# Antibody mutations against a Fusarium RanBP2-type domain protein

The antibody Fv covered a highly charged, mostly loop-built surface on a RanBP2-type domain-containing protein from the Fusarium incarnatum-equiseti species complex. All structures and binding outcomes here were computed, not measured.

Target sequence: MAIQDPKDRPDHTQWLCTNIGCHRVNNVKSKYCSKCRRKRCVKAKAMNYKGERLGELTKVDDGVEVWEYKDEELSSTHI

Starting Fv: VH: EVQLVESGGGLVQPGGSLRLSCATSGFTFRNSWMSWVRQAPGKGLVWIGEVKPGSGTVNYTPSLKDQFTISRDNAKNTLYLQMNSLRAEDTAVYYCTRDEEKPVVGVIHVIVYWGQGTLVTVSS VL: DIQMTQSPSSLSASVGDRVTITCRASQDIRKRLNWYQQKPGKAPKLLIYYANRLQSGVPSRFSGSGSGTDFTFTISSLQPEDIATYYCQQNYLPPRTFGQGTKLEIK

Predicted starting complex, target first:
Amino acid sequence: MAIQDPKDRPDHTQWLCTNIGCHRVNNVKSKYCSKCRRKRCVKAKAMNYKGERLGELTKVDDGVEVWEYKDEELSSTHI
Amino acid sequence: EVQLVESGGGLVQPGGSLRLSCATSGFTFRNSWMSWVRQAPGKGLVWIGEVKPGSGTVNYTPSLKDQFTISRDNAKNTLYLQMNSLRAEDTAVYYCTRDEEKPVVGVIHVIVYWGQGTLVTVSS
Amino acid sequence: DIQMTQSPSSLSASVGDRVTITCRASQDIRKRLNWYQQKPGKAPKLLIYYANRLQSGVPSRFSGSGSGTDFTFTISSLQPEDIATYYCQQNYLPPRTFGQGTKLEIK
């Protein structure tokens, strides 16, 4: 996984709230979950428009979010 | 056996309207991303748009969204394409497609299944 | 919108030749690229997804590579049944645009 600026990930358009009992998928521009109303926090999942997982929120430092995205896996052995 | 069967194509005059249907079977329709793709005679493939599972939210190719409406009827397992204000350049074979989930670093969705297509001819 | 440009637009090759087709995206699409084969009068068929993953039931002579903006599709030893038009498609952002196609003929 690699830390990347969300501005370099235009496919990161949604996030999954991972709060207990929630699991609402939200627009990336919304910092609060539309179901549980809590602020986006560590372990939220980065998602694209189809809900495919891209990575996760790993740290919030002084209001600054740090997202880690999955880079290409070592998949060349499966071709 | 996944089946996608388009119908409703035919000859239509410029300015006319036409609704295409895609009858489906062999999979859980309401859980699938579905798309329409067209191909003018002798030309390449053009993605028209897709409809999300469940809610029916649609993404369109921007230049086509004012002319075409995609909808789904989950009770009838049927995808629709409403076409309005048709012009000669809309003459094409119209394909219904279904995405399949692929296990790649989690799950991704890829167009795998295609119907046989239905021909729409716009001519006076 | 992400433009996909294939090269060449057409080619002619002999049975047994190694054939290479390229596809260039107008922006970084990671590995979100698929390759389709379309034979005359038929619907397209998926060959390769996620840049380099072989679809079930597709012969191993077909392969793909690349990431970012530049992608390559290869037929290691051309067969007579490989006469078709080949399309790349980006699967990164909507609209899910296709390349213009590459028509492959046998000499």

That surface comprised target Arg9 to Asp11, Tyr49 to Glu52, and Lys70 to Glu73. Binder residues are labelled HC (heavy chain) or LC (light chain) and numbered sequentially along each chain; unlabelled residues are the target's. Each trial was compared with the baseline, the best design so far.

## Trial 1: HC D99L and HC H109S

HC Asp99 formed a salt bridge with Lys50, while HC His109 packed against Lys50 and hydrogen-bonded to Glu52. Predicted binding was greatly reduced. No reliable complex emerged, perhaps because leucine cannot pair with a charge and serine has little reach.

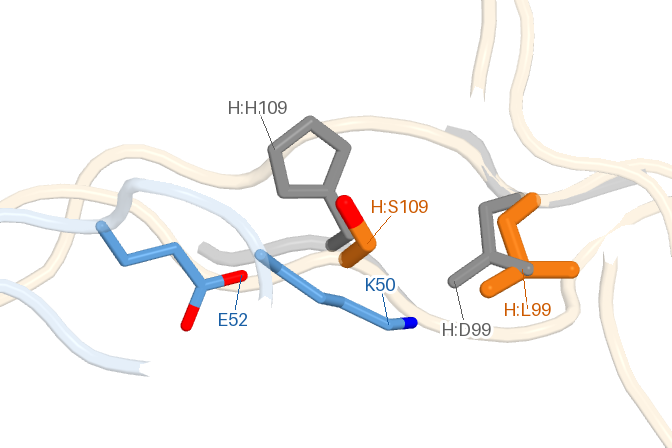
HC D99L and H109S overlaid near Lys50 and Glu52, with old side chains gray, new ones orange and target residues blue. In every panel, a dashed line is a polar contact in that particular model; the description keeps to bonds found in a majority of the models.

## Trial 2: HC I108T and HC H109F

HC Ile108 rested against Glu52, the hydrogen-bond partner of HC His109. The variant badly underperformed in silico. Its placement was uncertain, though a shorter side chain and a nonpolar ring plausibly left Glu52 poorly supported.

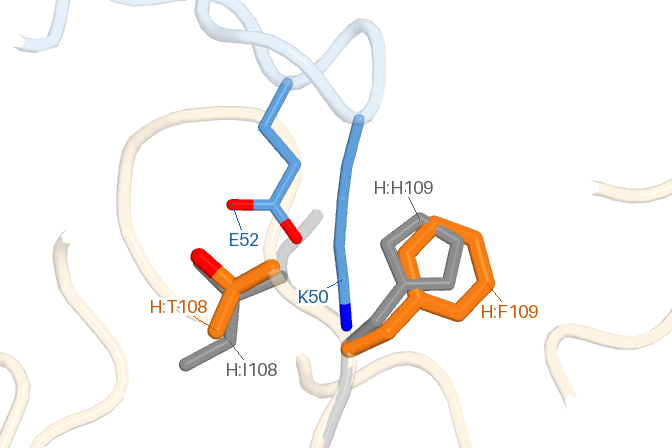
HC I108T and H109F overlaid near Lys50 and Glu52.

## Trial 3: HC S32A

HC Ser32 had no consistent target contact. Predicted binding was essentially unchanged, and the mutation was not kept. Alanine also stayed clear of the target, suggesting the hydroxyl mattered little.

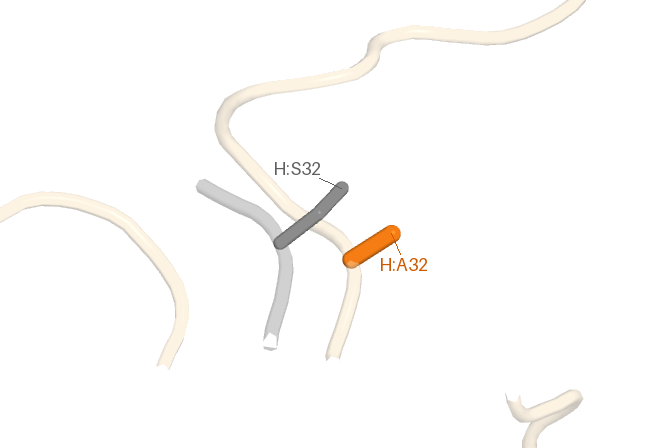
HC S32A, with no target residue close enough to draw.

## Trial 4: HC I108K and LC L93W

HC Ile108 lay against Glu52, and LC Leu93 against Pro10 and Asp11. The predicted effect was strongly negative. The lysine only grazed Glu52, Arg53 and Asp71, while the tryptophan lay on Thr13 and Tyr49 instead. Losing the original packing probably outweighed these contacts.

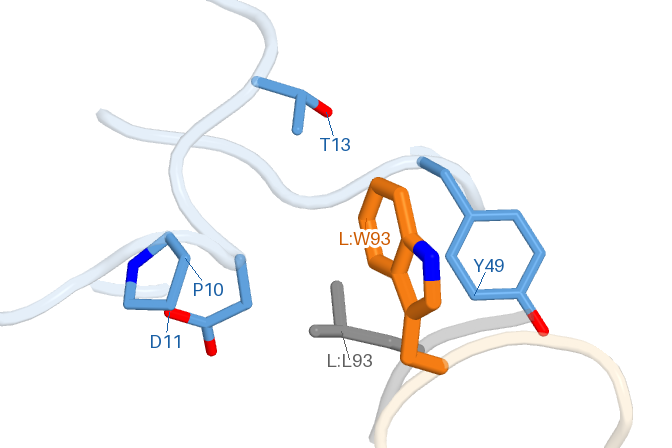
LC L93W with Pro10, Asp11, Thr13 and Tyr49.

## Trial 5: LC R30L and LC P94V

LC Arg30 formed a salt bridge with Asp71 and packed against the like-charged Arg9; LC Pro94 touched Tyr49. The pair was predicted to diminish binding sharply. Valine still met Tyr49, but leucine hardly reached Arg9, the binder shifted, and LC Tyr92 left Pro10. The salt bridge may have helped position the Fv.

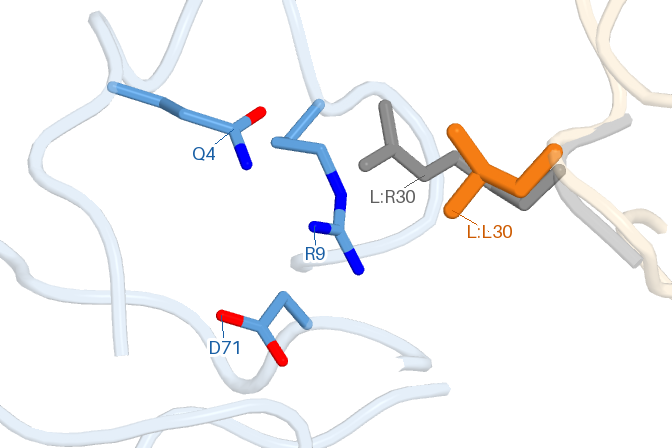
LC R30L with Gln4, Arg9 and Asp71.

## Trial 6: LC Y50I and LC P94G

LC Tyr50 brushed Glu72, and LC Pro94 sat against Tyr49. Predicted binding fell steeply. Isoleucine made no lasting contact, and glycine scarcely met Tyr49. Replacing proline with glycine may also have loosened the loop.

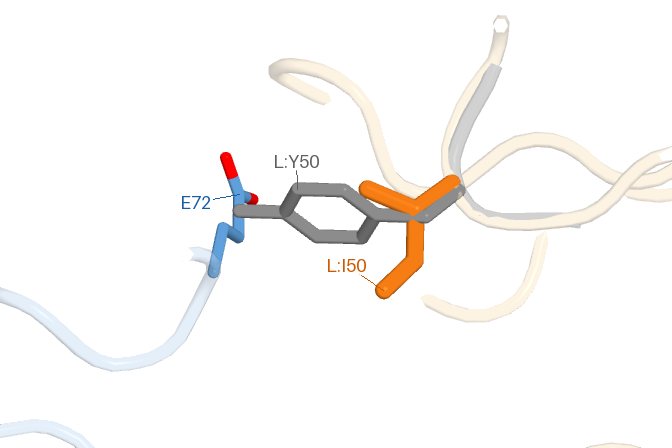
LC Y50I near Glu72, with the old binder overlaid on the new complex.

## Trial 7: HC N59H and LC L93K

HC Asn59 lightly touched Tyr49, while LC Leu93 covered Pro10 and Asp11. In silico, this variant underperformed by a wide margin. Histidine packed against Tyr49, but lysine abandoned Pro10 and Asp11. As in trial 4, uncovering that patch was a plausible cost.

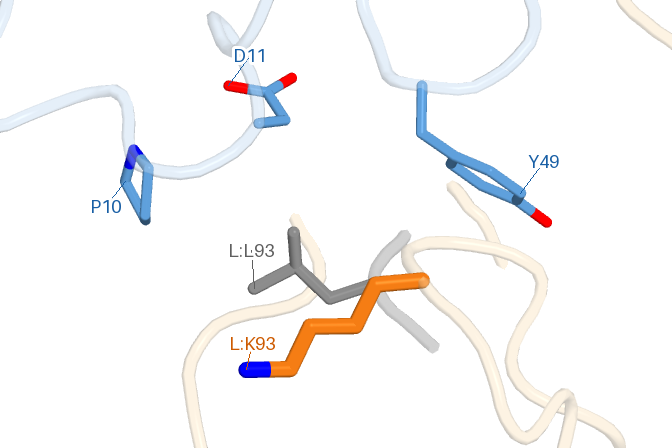
LC L93K with Pro10, Asp11 and Tyr49.

## Trial 8: HC V105F and LC P94M

HC Val105 packed against Lys70 and Glu73, and LC Pro94 against Tyr49. Predicted binding was improved, and both mutations entered the baseline. Phenylalanine spanned Leu54, Lys70 and Glu72, with backbone hydrogen bonds to Lys70 and Glu73, while methionine stayed on Tyr49. LC Arg32 switched its salt bridge from Glu52 to Glu72. The ring's reach to hydrophobic Leu54 may have helped, though neither mutation was tested alone.

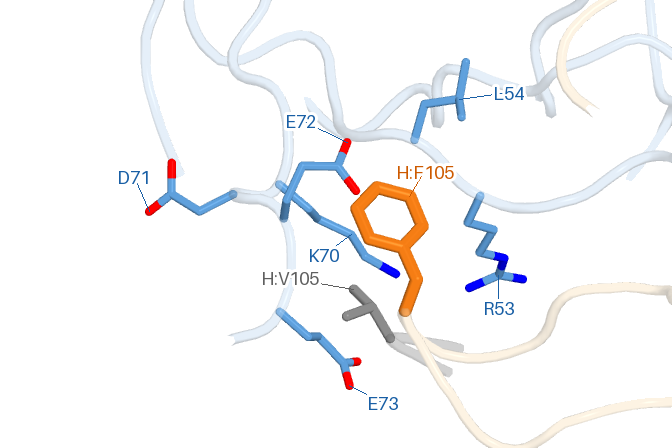
HC V105F with Arg53, Leu54 and Lys70 to Glu73.

## Trial 9: HC E50W and HC V104H

HC Glu50 packed against and hydrogen-bonded to Tyr49; HC Val104 touched Glu73. The predicted effect was severely negative. No dependable binding geometry was found. Tryptophan may have crowded Tyr49 while removing an acid near Lys50.

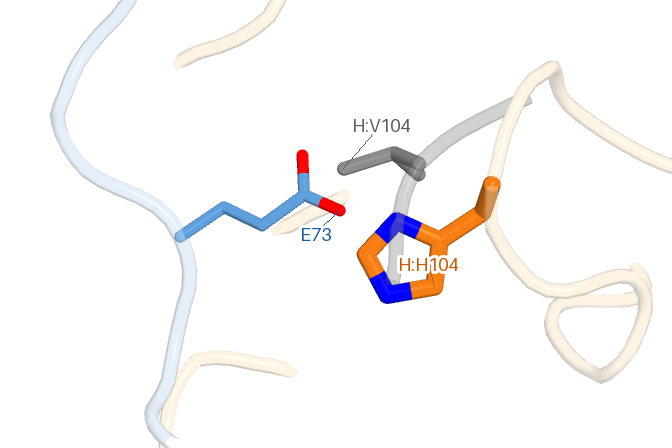
HC V104H overlaid near Glu73.

## Trial 10: HC H109F and LC Y92F

The side chains of HC His109 and LC Tyr92 hydrogen-bonded to Glu52 and Asp11, respectively. This variant underperformed the baseline in silico. Both phenylalanines packed, and the backbone bond to Glu52 survived, but both side-chain hydrogen bonds vanished. These acids appeared to prefer polar rings.

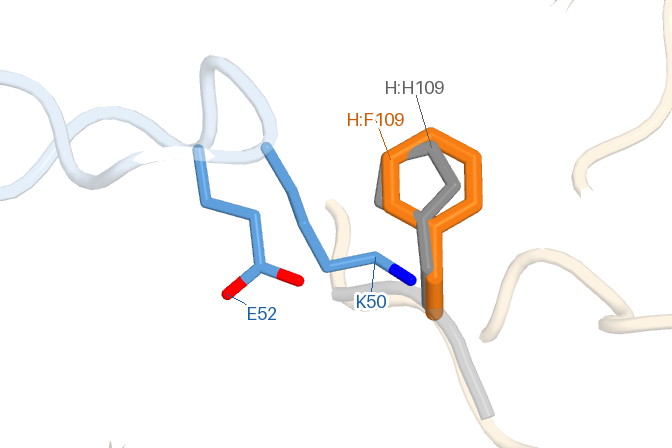
HC H109F with Lys50 and Glu52.

## Trial 11: HC G56D and LC K31R

HC Gly56 made no regular target contact; LC Lys31 packed against Glu72 and hydrogen-bonded to the Glu73 backbone. Together the mutations were predicted to boost binding, and both were kept. Aspartate remained off the target, arginine lay against Glu72 and Leu74, and LC Arg53 picked up a bond to the Glu73 backbone. Arginine's broad cationic tip may suit this acidic stretch, but the contacts did not clearly explain the gain.

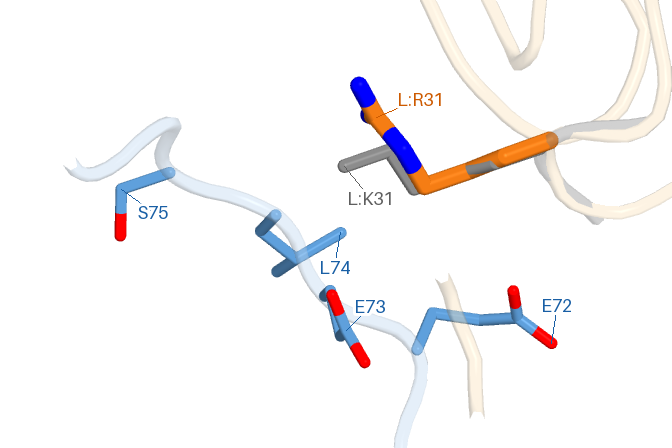
LC K31R with Glu72, Glu73, Leu74 and Ser75.

## Trial 12: HC E50Y and LC L93I

HC Glu50 hydrogen-bonded to Tyr49, and LC Leu93 rested on Pro10 and Asp11. Predicted binding was much reduced. The complex could not be modelled with confidence. As in trial 9, an aromatic replacing HC Glu50 may have fitted poorly, although isoleucine's different branching could also have contributed.

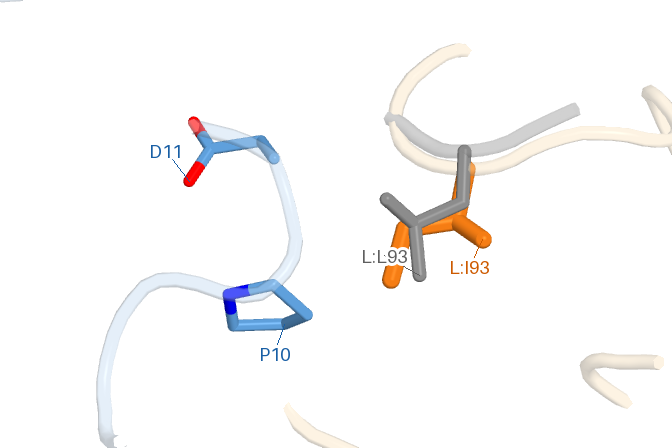
LC L93I overlaid near Pro10 and Asp11.

## Trial 13: HC V104F and LC Y92P

HC Val104 contacted Glu73, while LC Tyr92 packed against and hydrogen-bonded to Asp11. The pair was predicted to diminish binding heavily. No trustworthy arrangement resulted. Proline lacks the hydroxyl and could distort the loop, and phenylalanine may have been too bulky.

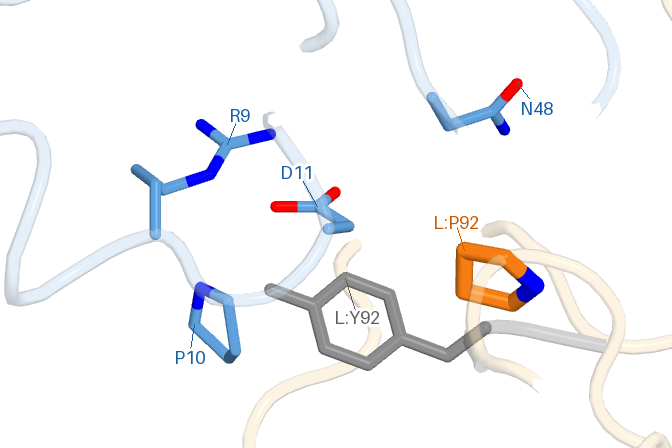
LC Y92P with Arg9, Pro10, Asp11 and Asn48.

## Trial 14: LC R96E

LC Arg96 sat close to Lys50, pairing two positive charges. The variant outperformed the baseline in silico and replaced it. Glutamate formed a salt bridge with Lys50 and both packed against and hydrogen-bonded to Tyr49. HC Glu50 traded its Tyr49 hydrogen bond for a salt bridge to Lys50. Turning repulsion into attraction likely outweighed the salt bridges lost at Glu72 and Glu73.

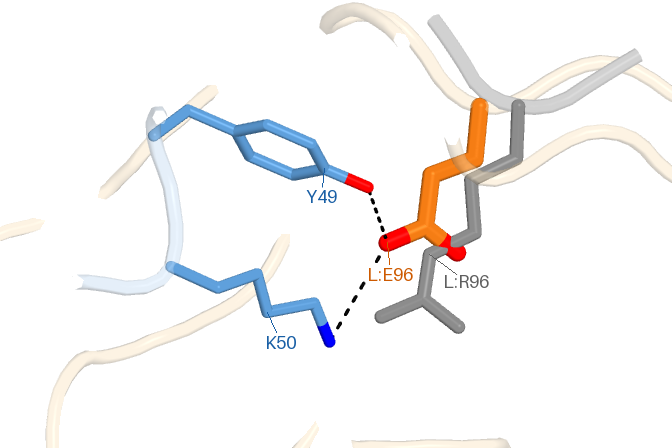
LC R96E with Tyr49 and Lys50.

## Trial 15: HC D99Y and LC Y92L

HC Asp99 paired with Lys50; LC Tyr92 covered Pro10 and Asp11 and hydrogen-bonded to the latter. The predicted effect was negative. The new tyrosine packed against and hydrogen-bonded to Lys50, but offered no charge, while leucine kept only the packing on Asp11. Weaker polar pairing at either site could account for the decline.

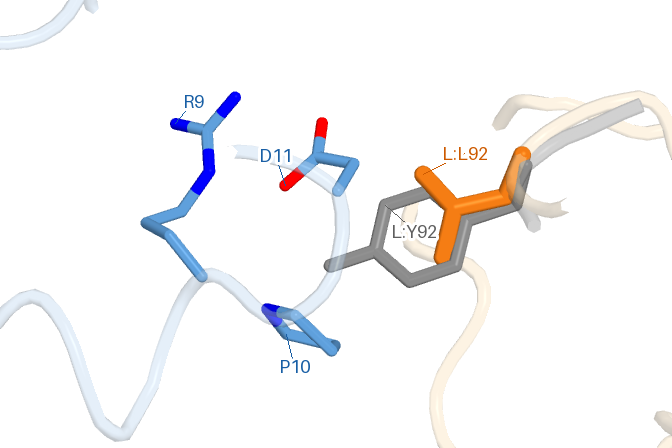
LC Y92L with Arg9, Pro10 and Asp11.

## The best design

The design from trial 14 was best overall, carrying HC G56D and V105F with LC K31R, P94M and R96E. Its interface was confidently modelled, and it far outperformed the starting Fv in silico.

Final Fv: VH: EVQLVESGGGLVQPGGSLRLSCATSGFTFRNSWMSWVRQAPGKGLVWIGEVKPGSDTVNYTPSLKDQFTISRDNAKNTLYLQMNSLRAEDTAVYYCTRDEEKPVFGVIHVIVYWGQGTLVTVSS VL: DIQMTQSPSSLSASVGDRVTITCRASQDIRRRLNWYQQKPGKAPKLLIYYANRLQSGVPSRFSGSGSGTDFTFTISSLQPEDIATYYCQQNYLMPETFGQGTKLEIK

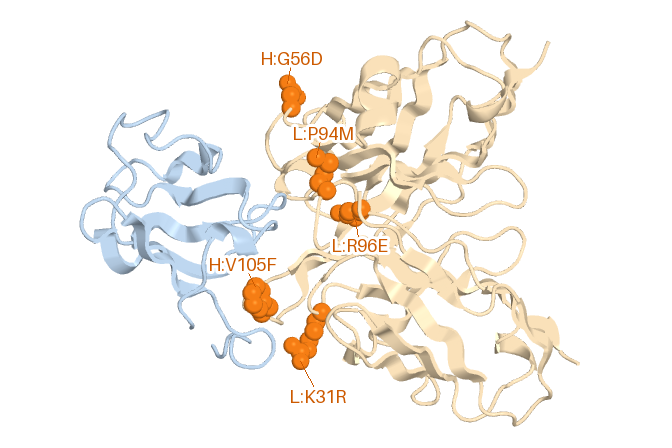
The final complex, with the target pale blue, the binder pale orange and mutated side chains as orange spheres.

## What the target wants

The predictions favored acids around Lys50, supplied by HC Glu50, HC Asp99 and LC Glu96. Only the last was tested in isolation. They also favored hydrogen-bonding rings at HC His109 and LC Tyr92, facing Glu52 and Asp11, and positive side chains at LC positions 30 to 32, facing Glu72 and Glu52.

Favored hydrophobic contacts were HC Phe105 across Leu54 and Lys70, HC Ile108 beside Glu52, LC Leu93 on Pro10, and LC Met94 on Tyr49. With the caution that most mutations came in pairs, the predictions argued against a positive charge beside Lys50, aromatics at HC positions 50 and 104, replacing LC Leu93, and stripping polar partners from the target's charged residues.